Engineer: The site on this target, a chagasin domain protein of proteinase inhibitor family I42 from unclassified Spirochaetota, mixes exposed strand backbone, hydrophobic side chains and charges of both signs. A binder has to cover the greasy parts without leaving polar groups buried and unpaired.

The target sequence is: MEKTDAIQLKGMTNVTAAIGDEFVYSGVVHGSVGFTMSYQFDGDPAIEMTGETLEYFHPEKMKAGMKGADEATLTWKFKAVAAGKVTVHFIKEYRFKEESRETIKIIVK

The starting binder, a nanobody, is: EVQLVESGGGLVQPGGSLRLSCAASDYTFSLYPMGWYRQAPGKGREFVAAINSGGDTKYADSVKGRFTISRDNSKNTVYLQMNSLRAEDTAVYYCAALGPYSTQPKYWGQGTQVTVSS

Computed backbone of the complex, before any changes:
């Protein structure tokens, strides 16, 4: 099985990619406190989400059932599946209110 | 696995009202944020409204002031009250269960048709 490097989207504004390229975006979440994250696509259906993972900052505290210990890094993986232009918005939320967003324009050739 | 069943769709005249229901089969319904999405012919599926376990809500700009999402955890049901309906609200409406960290749809219902036509 061959590894390919995924494009790190955080901090980017414009990305040009080929069909088959992979992307990652990560952010900090704390669901028990109401800090969540979402994404929106706008434009062509050029990319799709292929995976989601959580990595808790304190997995031992989570195993022990400690209240509020669920702060984590949420990571999404995406793949370019068709040529086109898509804008992706990564939205950080507190209790469903938008606190900030990061917007990245992707051209898939 | 969560099973979601929408009901309440139909044909309605412009300016009319309709109430959609989504019944969930899973005991843990009260833990999930829930949402409504819609898909018009020839278009992608778009966000309409969401409600979390604490009762916080969000709405797409196109439906603010006209649509109200609510939930009844004792009945494992989420509702979408749609008032002042317009032709552009015509779509298949889908209920979704969202993730508690990633507020993206995890489970989808099969959809209910809403048609706004004179």
């Amino acid at each position: 099985m061959e590894k390919t490097d995924a494009i790190q989207l955080k901090g980017m504004t414009n990305v040009t990619a080929a069909i088959g390229d992979e992307f990652v975006y990560s952010g900090v979440v704390h669901g028990s406190v109401g800090f969540t994250m979402s994404y929106q696509f706008d434009g062509d259906p050029a990319i799709e989400m292929t995976g989601e993972t959580l990595e808790y900052f304190h997995p031992e505290k989570m195993k022990a059932g400690m209240k509020g210990a669920d702060e984590a890094t949420l990571t999404w993986k995406f793949k370019a599946v068709a040529a086109g232009k898509v804008t992706v918005h990564f939205i950080k939320e507190y209790r469903f209110k938008e606190e900030s967003r990061e917007t990245i324009k992707i051209i898939v050739k | 696995e969560v099973q979601l069943v929408e009901s309440g769709g139909g044909l309605v005249q412009p300016g009319g009202s309709l109430r959609l229901s989504c019944a969930a089969s899973d005991y843990t319904f009260s833990l999930y944020p829930m949402g409504w999405y819609r898909q018009a012919p020839g278009k992608g599926r778009e966000f309409v409204a969401a409600i979390n376990s604490g009762g916080d809500t969000k709405y797409a700009d196109s439906v603010k002031g006209r649509f109200t999402i609510s939930r009844d955890n004792s009945k494992n049901t989420v509702y979408l009250q749609m008032n002042s309906l317009r032709a552009e609200d015509t779509a298949v409406y889908y209920c979704a269960a969202l993730g508690p960290y990633s507020t993206q749809p995890k489970y989808w219902g099969q959809g209910t048709q809403v048609t706004v036509s004179s």

How do they meet?

Analyst: Every structure and binding change here is computed, and none is confirmed by measurement. Numbering runs sequentially along each chain and follows no antibody scheme.

The binder's CDR3 loop, from Tyr101 to Gln104, lies along a target strand and hydrogen bonds to the backbone of its Met37 and Tyr39, while binder Lys106 pairs with target Glu52. In CDR2, the binder's Ala50, Asn52 and Lys58 gather around target Phe96. Salt bridges join binder Asp56 to target Arg95 and binder Lys58 to target Glu93.

Engineer: Each step is compared with the template, meaning the best design so far. Would you expect phenylalanine in place of the binder's Asn52 to destabilise the complex?

Analyst: Yes, the complex is predicted to be less stable. Asparagine rests against target Phe96. The new ring keeps that contact and reaches target Gly34, but binder Lys58 loses its salt bridge to target Glu93. The added bulk may unsettle the fit of CDR2, and the template stays as it is.

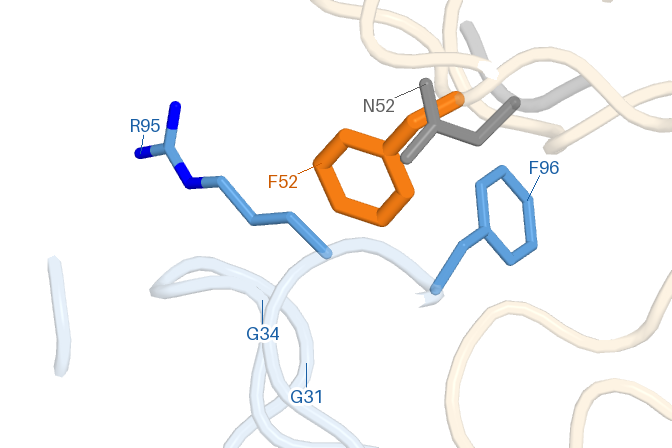
Phenylalanine (orange) in place of binder Asn52 (gray), with target Gly31, Gly34, Arg95 and Phe96 in blue. Throughout, dashed lines are the polar contacts of just the one model drawn; the text follows the consensus of the predictions, so the two can differ.

Engineer: Would isoleucine in place of the same Asn52 disrupt binding?

Analyst: Yes, predicted binding is severely disrupted. The variant has no reliable placement on the target, so its contacts cannot be read. Since both hydrophobic replacements lose, this spot beside target Phe96 may suit a small polar residue.

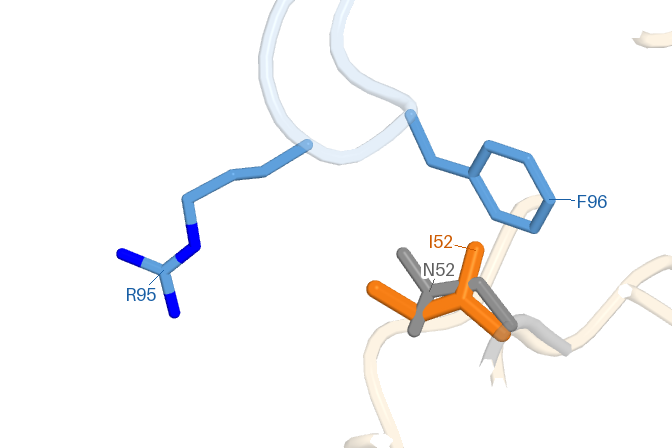
Isoleucine in place of binder Asn52, overlaid on the earlier design's pose, with target Arg95 and Phe96.

Engineer: Is aspartate in place of Thr57, in the binder's CDR2, a gain or a loss?

Analyst: A predicted gain, and Asp57 enters the template. Old and new side chains alike only graze target Phe96. The mutation adds a negative charge, but the contacts do not explain the improvement.

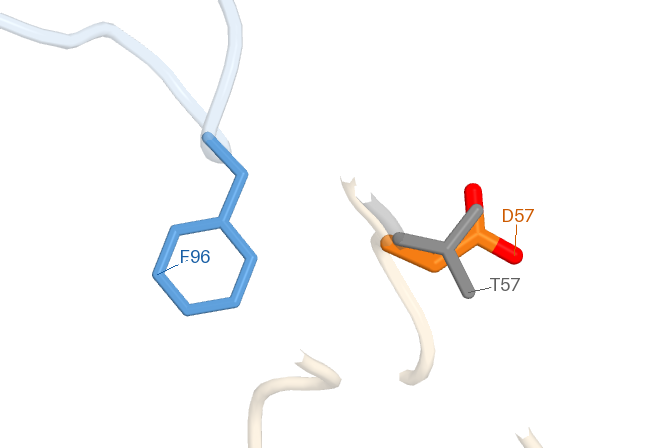
Aspartate in place of binder Thr57, with target Phe96.

Engineer: Would leucine in place of Lys58 compromise the binder's hold?

Analyst: Yes, the hold is expected to weaken, so lysine stays. Lysine can lay its carbon chain against target Phe96 while its charged tip pairs with target Glu93. Leucine keeps only the ring contact, and binder Thr103 now leans on Glu93. A hydrocarbon is plausibly a poorer neighbour for that acid.

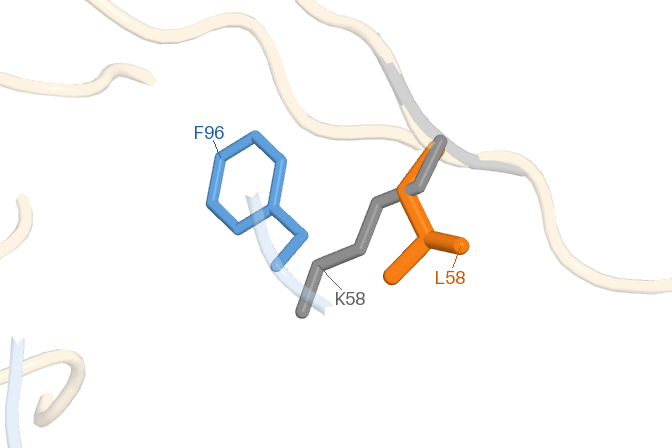
Leucine in place of binder Lys58, with the old binder overlaid on the new pose beside target Phe96.

Engineer: Claim: with asparagine in place of Gln104 in CDR3, the nanobody binds about as well as the template. True or false?

Analyst: False; it is predicted to bind better, and Asn104 is carried forward. Both amides lie against target Ser38 and Tyr39 and hydrogen bond to the latter's backbone. Asparagine is a methylene shorter and may give up less freedom in making the same bond, though the contacts themselves show no difference.

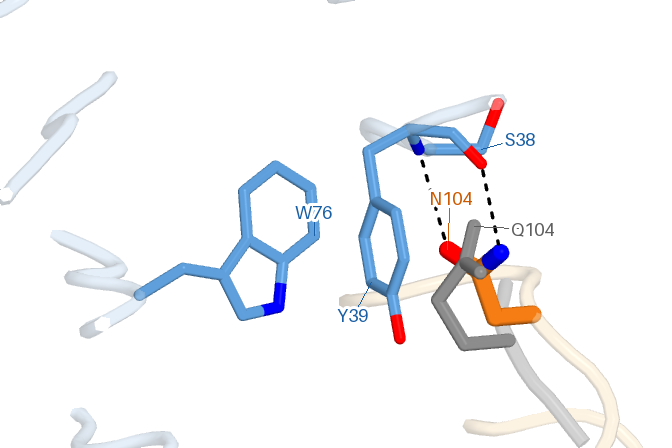
Asparagine in place of binder Gln104, with target Ser38, Tyr39 and Trp76.

Engineer: Would you expect glycine in place of the binder's Ser53 to destabilise the complex?

Analyst: No, computed stability stays about the same. Neither residue makes a lasting contact with the target from this CDR2 position, so removing the side chain seems to take nothing from the interface. The template keeps serine.

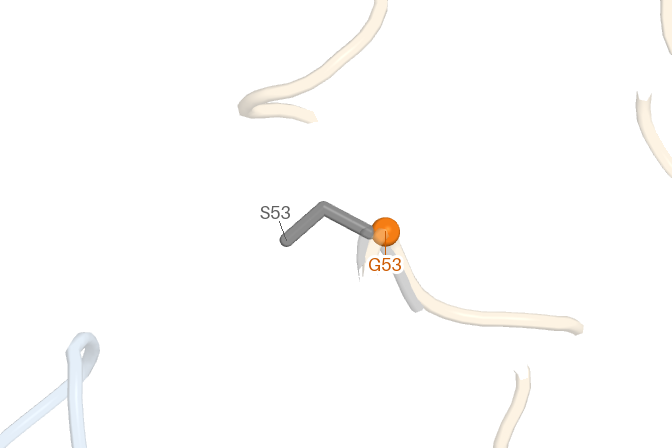
Glycine in place of binder Ser53, with no target residue near enough to be drawn.

Engineer: Would threonine in place of the binder's Asp57, restoring the original residue, disrupt binding?

Analyst: No, modelled binding looks undisturbed, and Asp57 stays. Either residue just brushes target Phe96, although with threonine the bridge from binder Lys58 to target Glu93 disappears. Aspartate's earlier advantage does not recur in a template that carries Asn104, which argues against reading much into it.

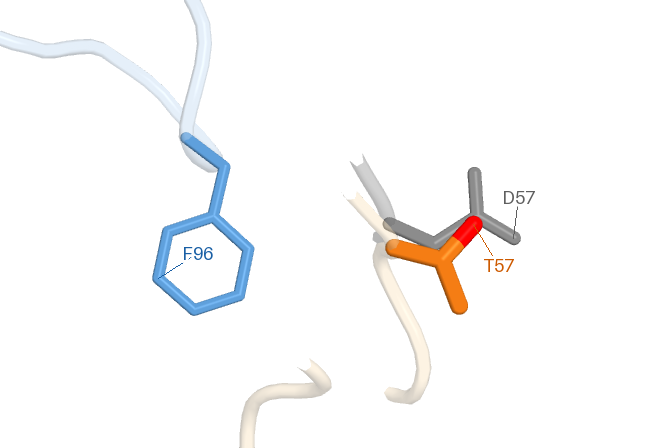
Threonine in place of binder Asp57, with target Phe96.

Engineer: Is leucine in place of Tyr101, in the binder's CDR3, a gain or a loss?

Analyst: Seemingly neither; the prediction is a wash, and tyrosine stays. Its ring sits among target Val29, Gly31, Leu54, Tyr56 and Asp70, and it hydrogen bonds to the last two. Leucine gives up those bonds but touches target Val29, His30, Leu54 and Tyr56 and keeps the backbone pairing with target Met37. Nearby, binder Ser102 leaves target Trp76 and binder Thr103 loses its bond to target Glu93. Hydrophobic filling and backbone pairing therefore appear to matter more here than the hydroxyl.

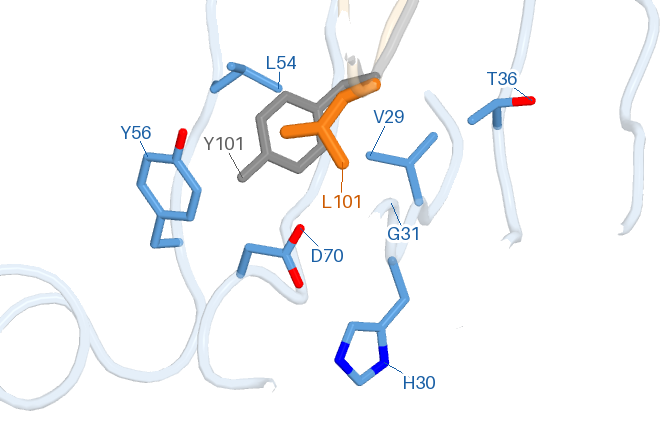
Leucine in place of binder Tyr101, with target Val29, His30, Gly31, Leu54, Tyr56 and Asp70.

Engineer: Would tyrosine in place of Thr103 in CDR3 compromise the binder's hold?

Analyst: Yes, the predicted hold is far weaker, and the mutation is dropped. Threonine fits against target Thr36, pairs backbone to backbone with target Met37 and hydrogen bonds to target Glu93. With tyrosine, no trustworthy bound arrangement emerges. A large ring probably cannot fit where the two main chains come so close.

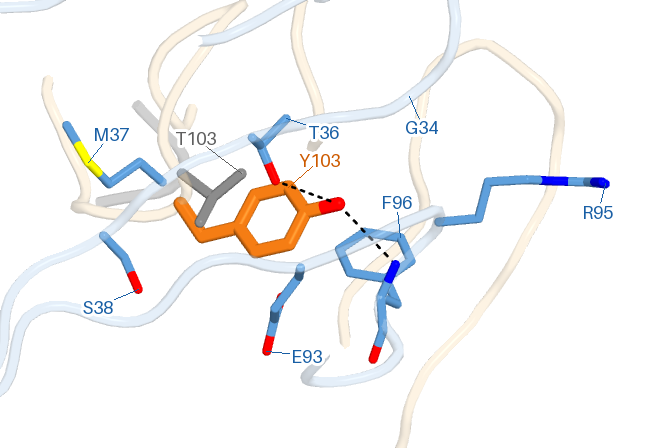
Tyrosine in place of binder Thr103, with target Thr36, Met37, Ser38, Glu93 and Phe96.

Engineer: Claim: threonine in place of the binder's Ser102 leaves binding about equal. True or false?

Analyst: False; the variant is computed to bind worse and is set aside. This CDR3 serine hydrogen bonds to target Glu52 and touches target Trp76. Threonine does neither and bonds to the backbone of target Met37, while binder Thr103 picks up contact with target Phe96. The extra methyl may force the side chain to turn in a tight space.

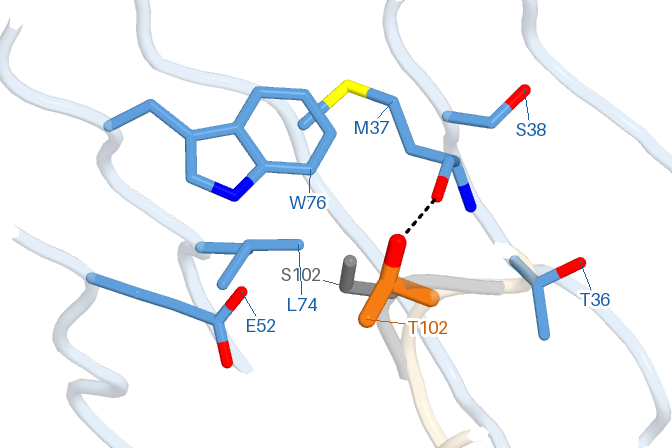
Threonine in place of binder Ser102, with target Met37, Glu52, Leu74 and Trp76.

Engineer: Would you expect tyrosine in place of the binder's Asn104 to destabilise the complex?

Analyst: Yes, the prediction is a large loss of stability, so asparagine remains. It lies along target Ser38 and Tyr39 and bonds to the strand's backbone, whereas the tyrosine variant cannot be placed with any certainty. Both amides are accommodated here, which suggests that the ring is too bulky or cannot supply that bond.

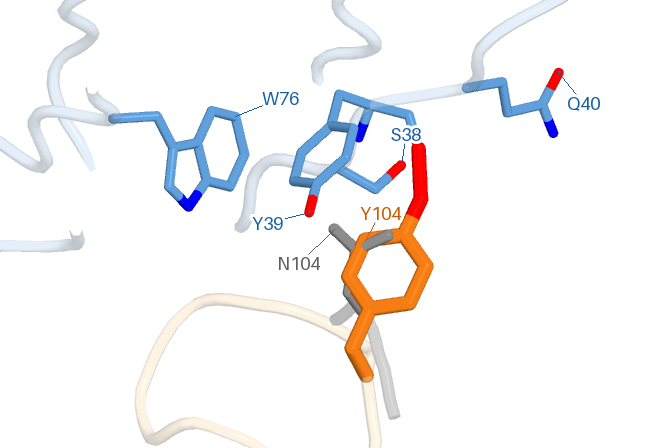
Tyrosine in place of binder Asn104, with target Ser38, Tyr39, Gln40 and Trp76.

Engineer: Would glutamate in place of the binder's Thr103 disrupt binding?

Analyst: Yes, modelled binding falls sharply, and threonine is kept. Glutamate hydrogen bonds to target Thr36 and touches target Phe96, but it brings a negative charge close to target Glu93, which threonine bonds to. The backbone pairing with target Met37 goes too. Elsewhere, binder Pro33 parts from target Phe96 and binder Ser102 from target Glu52. Repulsion probably contributes, and since tyrosine also fares badly, so may size.

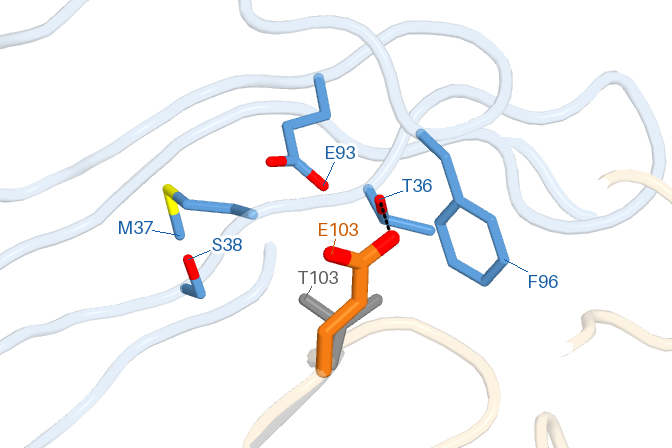
Glutamate in place of binder Thr103, with target Thr36, Met37, Glu93 and Phe96.

Engineer: In your view, is lysine in place of the binder's Tyr101 a gain or a loss?

Analyst: A large predicted loss, leaving the template unchanged. Tyrosine covers the patch around target Val29 and Leu54, and the lysine variant finds no convincing way to sit on the target. As leucine is tolerated, the likely trouble is the cost of stripping water from a charged group in hydrophobic surroundings, even with target Asp70 nearby.

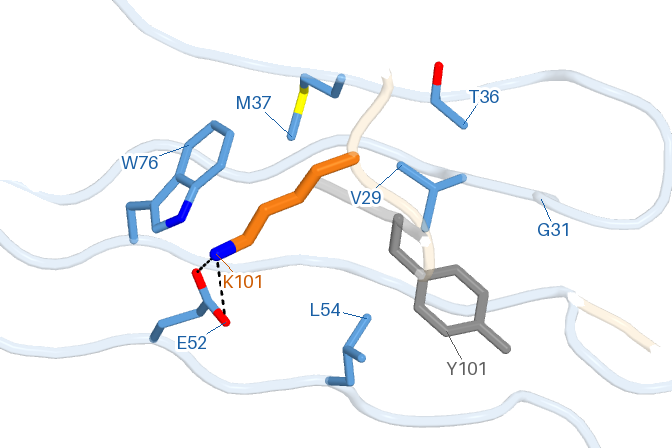
Lysine in place of binder Tyr101, with target Val29, Gly31, Met37, Glu52, Leu54 and Trp76.

Engineer: Would asparagine in place of Asp56 in CDR2 compromise the binder's hold?

Analyst: Yes, the hold is expected to loosen, so aspartate stays. Asparagine has nearly the same shape and still rests on target Arg95, but being neutral it forms no salt bridge. That points fairly directly to the charge as the useful feature.

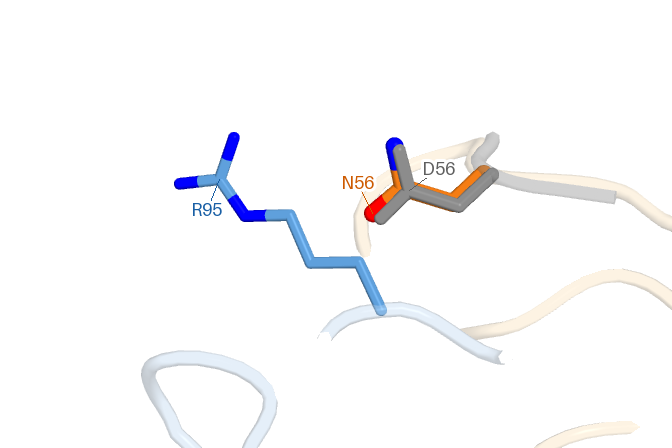
Asparagine in place of binder Asp56, with target Arg95.

Engineer: Claim: with glutamate in place of the binder's Asp57, the variant and the template bind about equally. True or false?

Analyst: True, as predicted, and the template keeps aspartate. The longer acid likewise only skims target Phe96. The bridge from binder Lys58 to target Glu93 again vanishes at no evident cost, so its loss alone may not explain why phenylalanine at binder position 52 or leucine at 58 does worse.

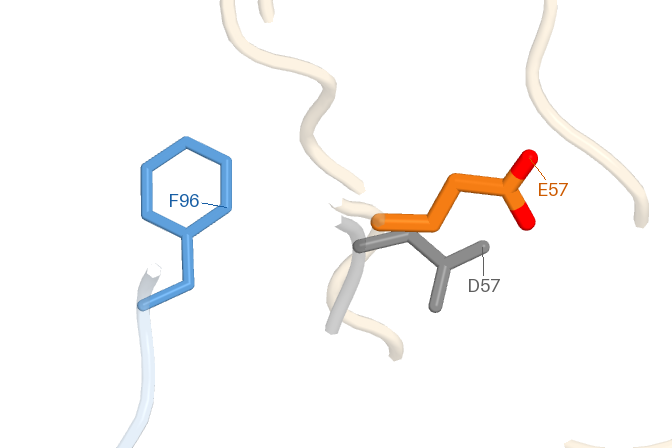
Glutamate in place of binder Asp57, with target Phe96.

Engineer: Would you expect alanine in place of the binder's Ser102 to destabilise the complex?

Analyst: No, the complex is predicted to be more stable, and Ala102 joins the template. Alanine gives up the hydrogen bond to target Glu52 and nestles against target Leu74 as well as Trp76. The gain comes even though binder Pro33 loses touch with target Phe96 and binder Thr103 loses its bond to target Glu93. A hydroxyl must shed water to enter an interface, so its hydrogen bond may earn little. Taken with threonine's result, this suggests a small hydrophobic recess that suits a methyl group.

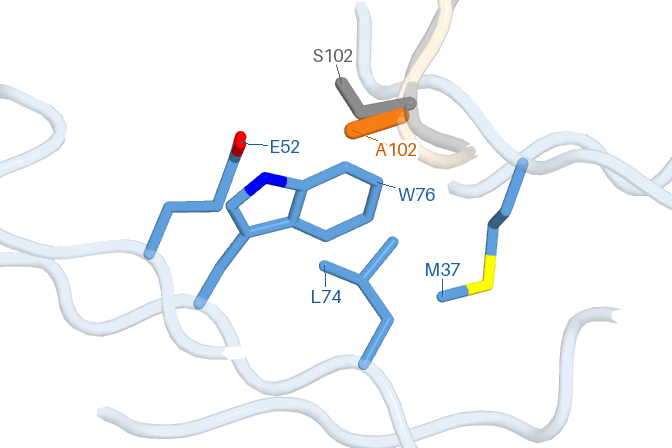
Alanine in place of binder Ser102, with target Met37, Glu52, Leu74 and Trp76.

Engineer: On this template, would lysine in place of the binder's Tyr101 disrupt binding?

Analyst: Yes, computed binding is again far worse, and tyrosine stays. It still covers target Val29 and Leu54 and bonds to target Tyr56 and Asp70, while lysine yields no dependable complex. Changing the neighbouring residue apparently makes the charge no more welcome.

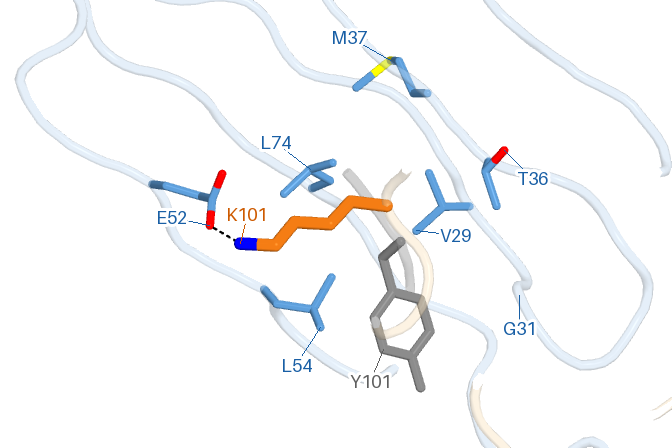
Lysine in place of binder Tyr101, with target Val29, Gly31, Met37, Glu52, Leu54 and Leu74.

Engineer: Is isoleucine in place of Ala50, in the binder's CDR2, a gain or a loss?

Analyst: A predicted loss, so it is not kept. Like alanine, isoleucine touches target Phe96. Binder Pro33 and Asp56 now meet that ring too, and binder Thr103 regains its bond to target Glu93, while binder Lys58 loses its bridge to that acid. Added contacts need not mean a better fit, and the larger side chain may be nudging the ring from its preferred seat.

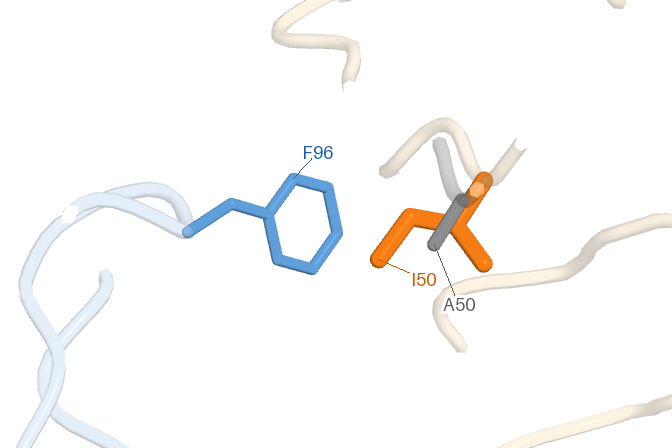
Isoleucine in place of binder Ala50, with target Phe96.

Engineer: Would serine in place of the same Ala50 compromise the binder's hold?

Analyst: Yes, the modelled hold weakens, and alanine stays. Serine also touches target Phe96, and binder Pro33 gains contact with the ring, so no lost contact accounts for it. Perhaps serine is too polar against this aromatic side chain, much as isoleucine is too large.

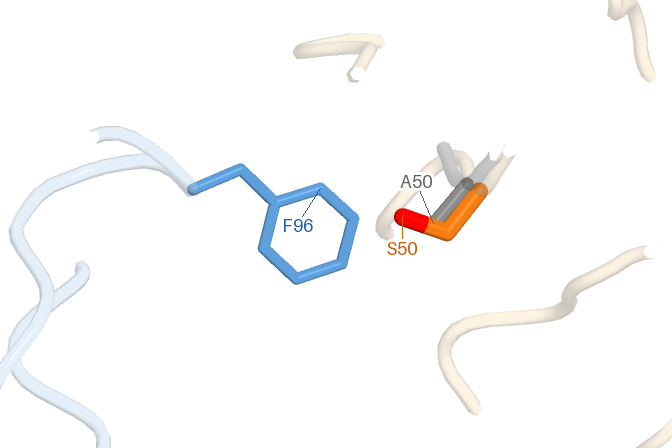
Serine in place of binder Ala50, with target Phe96.

Engineer: Which design comes out best overall?

Analyst: The nanobody with aspartate in place of Thr57, alanine in place of Ser102 and asparagine in place of Gln104. It is predicted to bind far better than the starting design, and its interface is modelled with confidence.

Its sequence is: EVQLVESGGGLVQPGGSLRLSCAASDYTFSLYPMGWYRQAPGKGREFVAAINSGGDDKYADSVKGRFTISRDNSKNTVYLQMNSLRAEDTAVYYCAALGPYATNPKYWGQGTQVTVSS

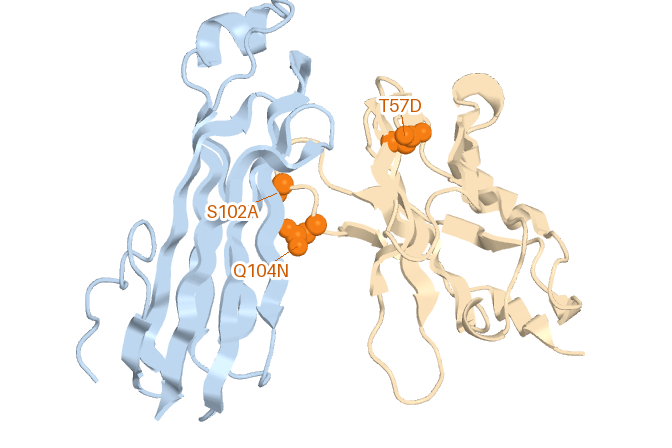
The whole final complex, with the target pale blue, the binder pale orange and the side chains that differ from the start as orange spheres.

Engineer: What does this target want from a binder?

Analyst: The predictions favour a CDR3 that pairs its backbone with target Met37 and carries side chains sized for that close approach. Binder position 101 wants a sizeable hydrophobic residue, tyrosine or leucine, over target Val29 and Leu54. Position 102 does best with alanine against target Leu74 and Trp76, position 103 with a compact threonine, and position 104 with a short amide that reaches the backbone of target Tyr39.

In CDR2, they favour keeping Ala50, Asn52 and Lys58 around target Phe96, with a negative charge at binder position 56 for target Arg95. Binder positions 53 and 57 look more forgiving. Binder Lys106 pairs with target Glu52, but no step tests its worth.

The predictions argue against extra bulk at binder positions 50, 52 and 102 through 104, serine at 50, and removing the charge at 56 or 58. They are especially hard on isoleucine at 52, tyrosine at 103 or 104, lysine at 101, and an acid at 103 facing target Glu93.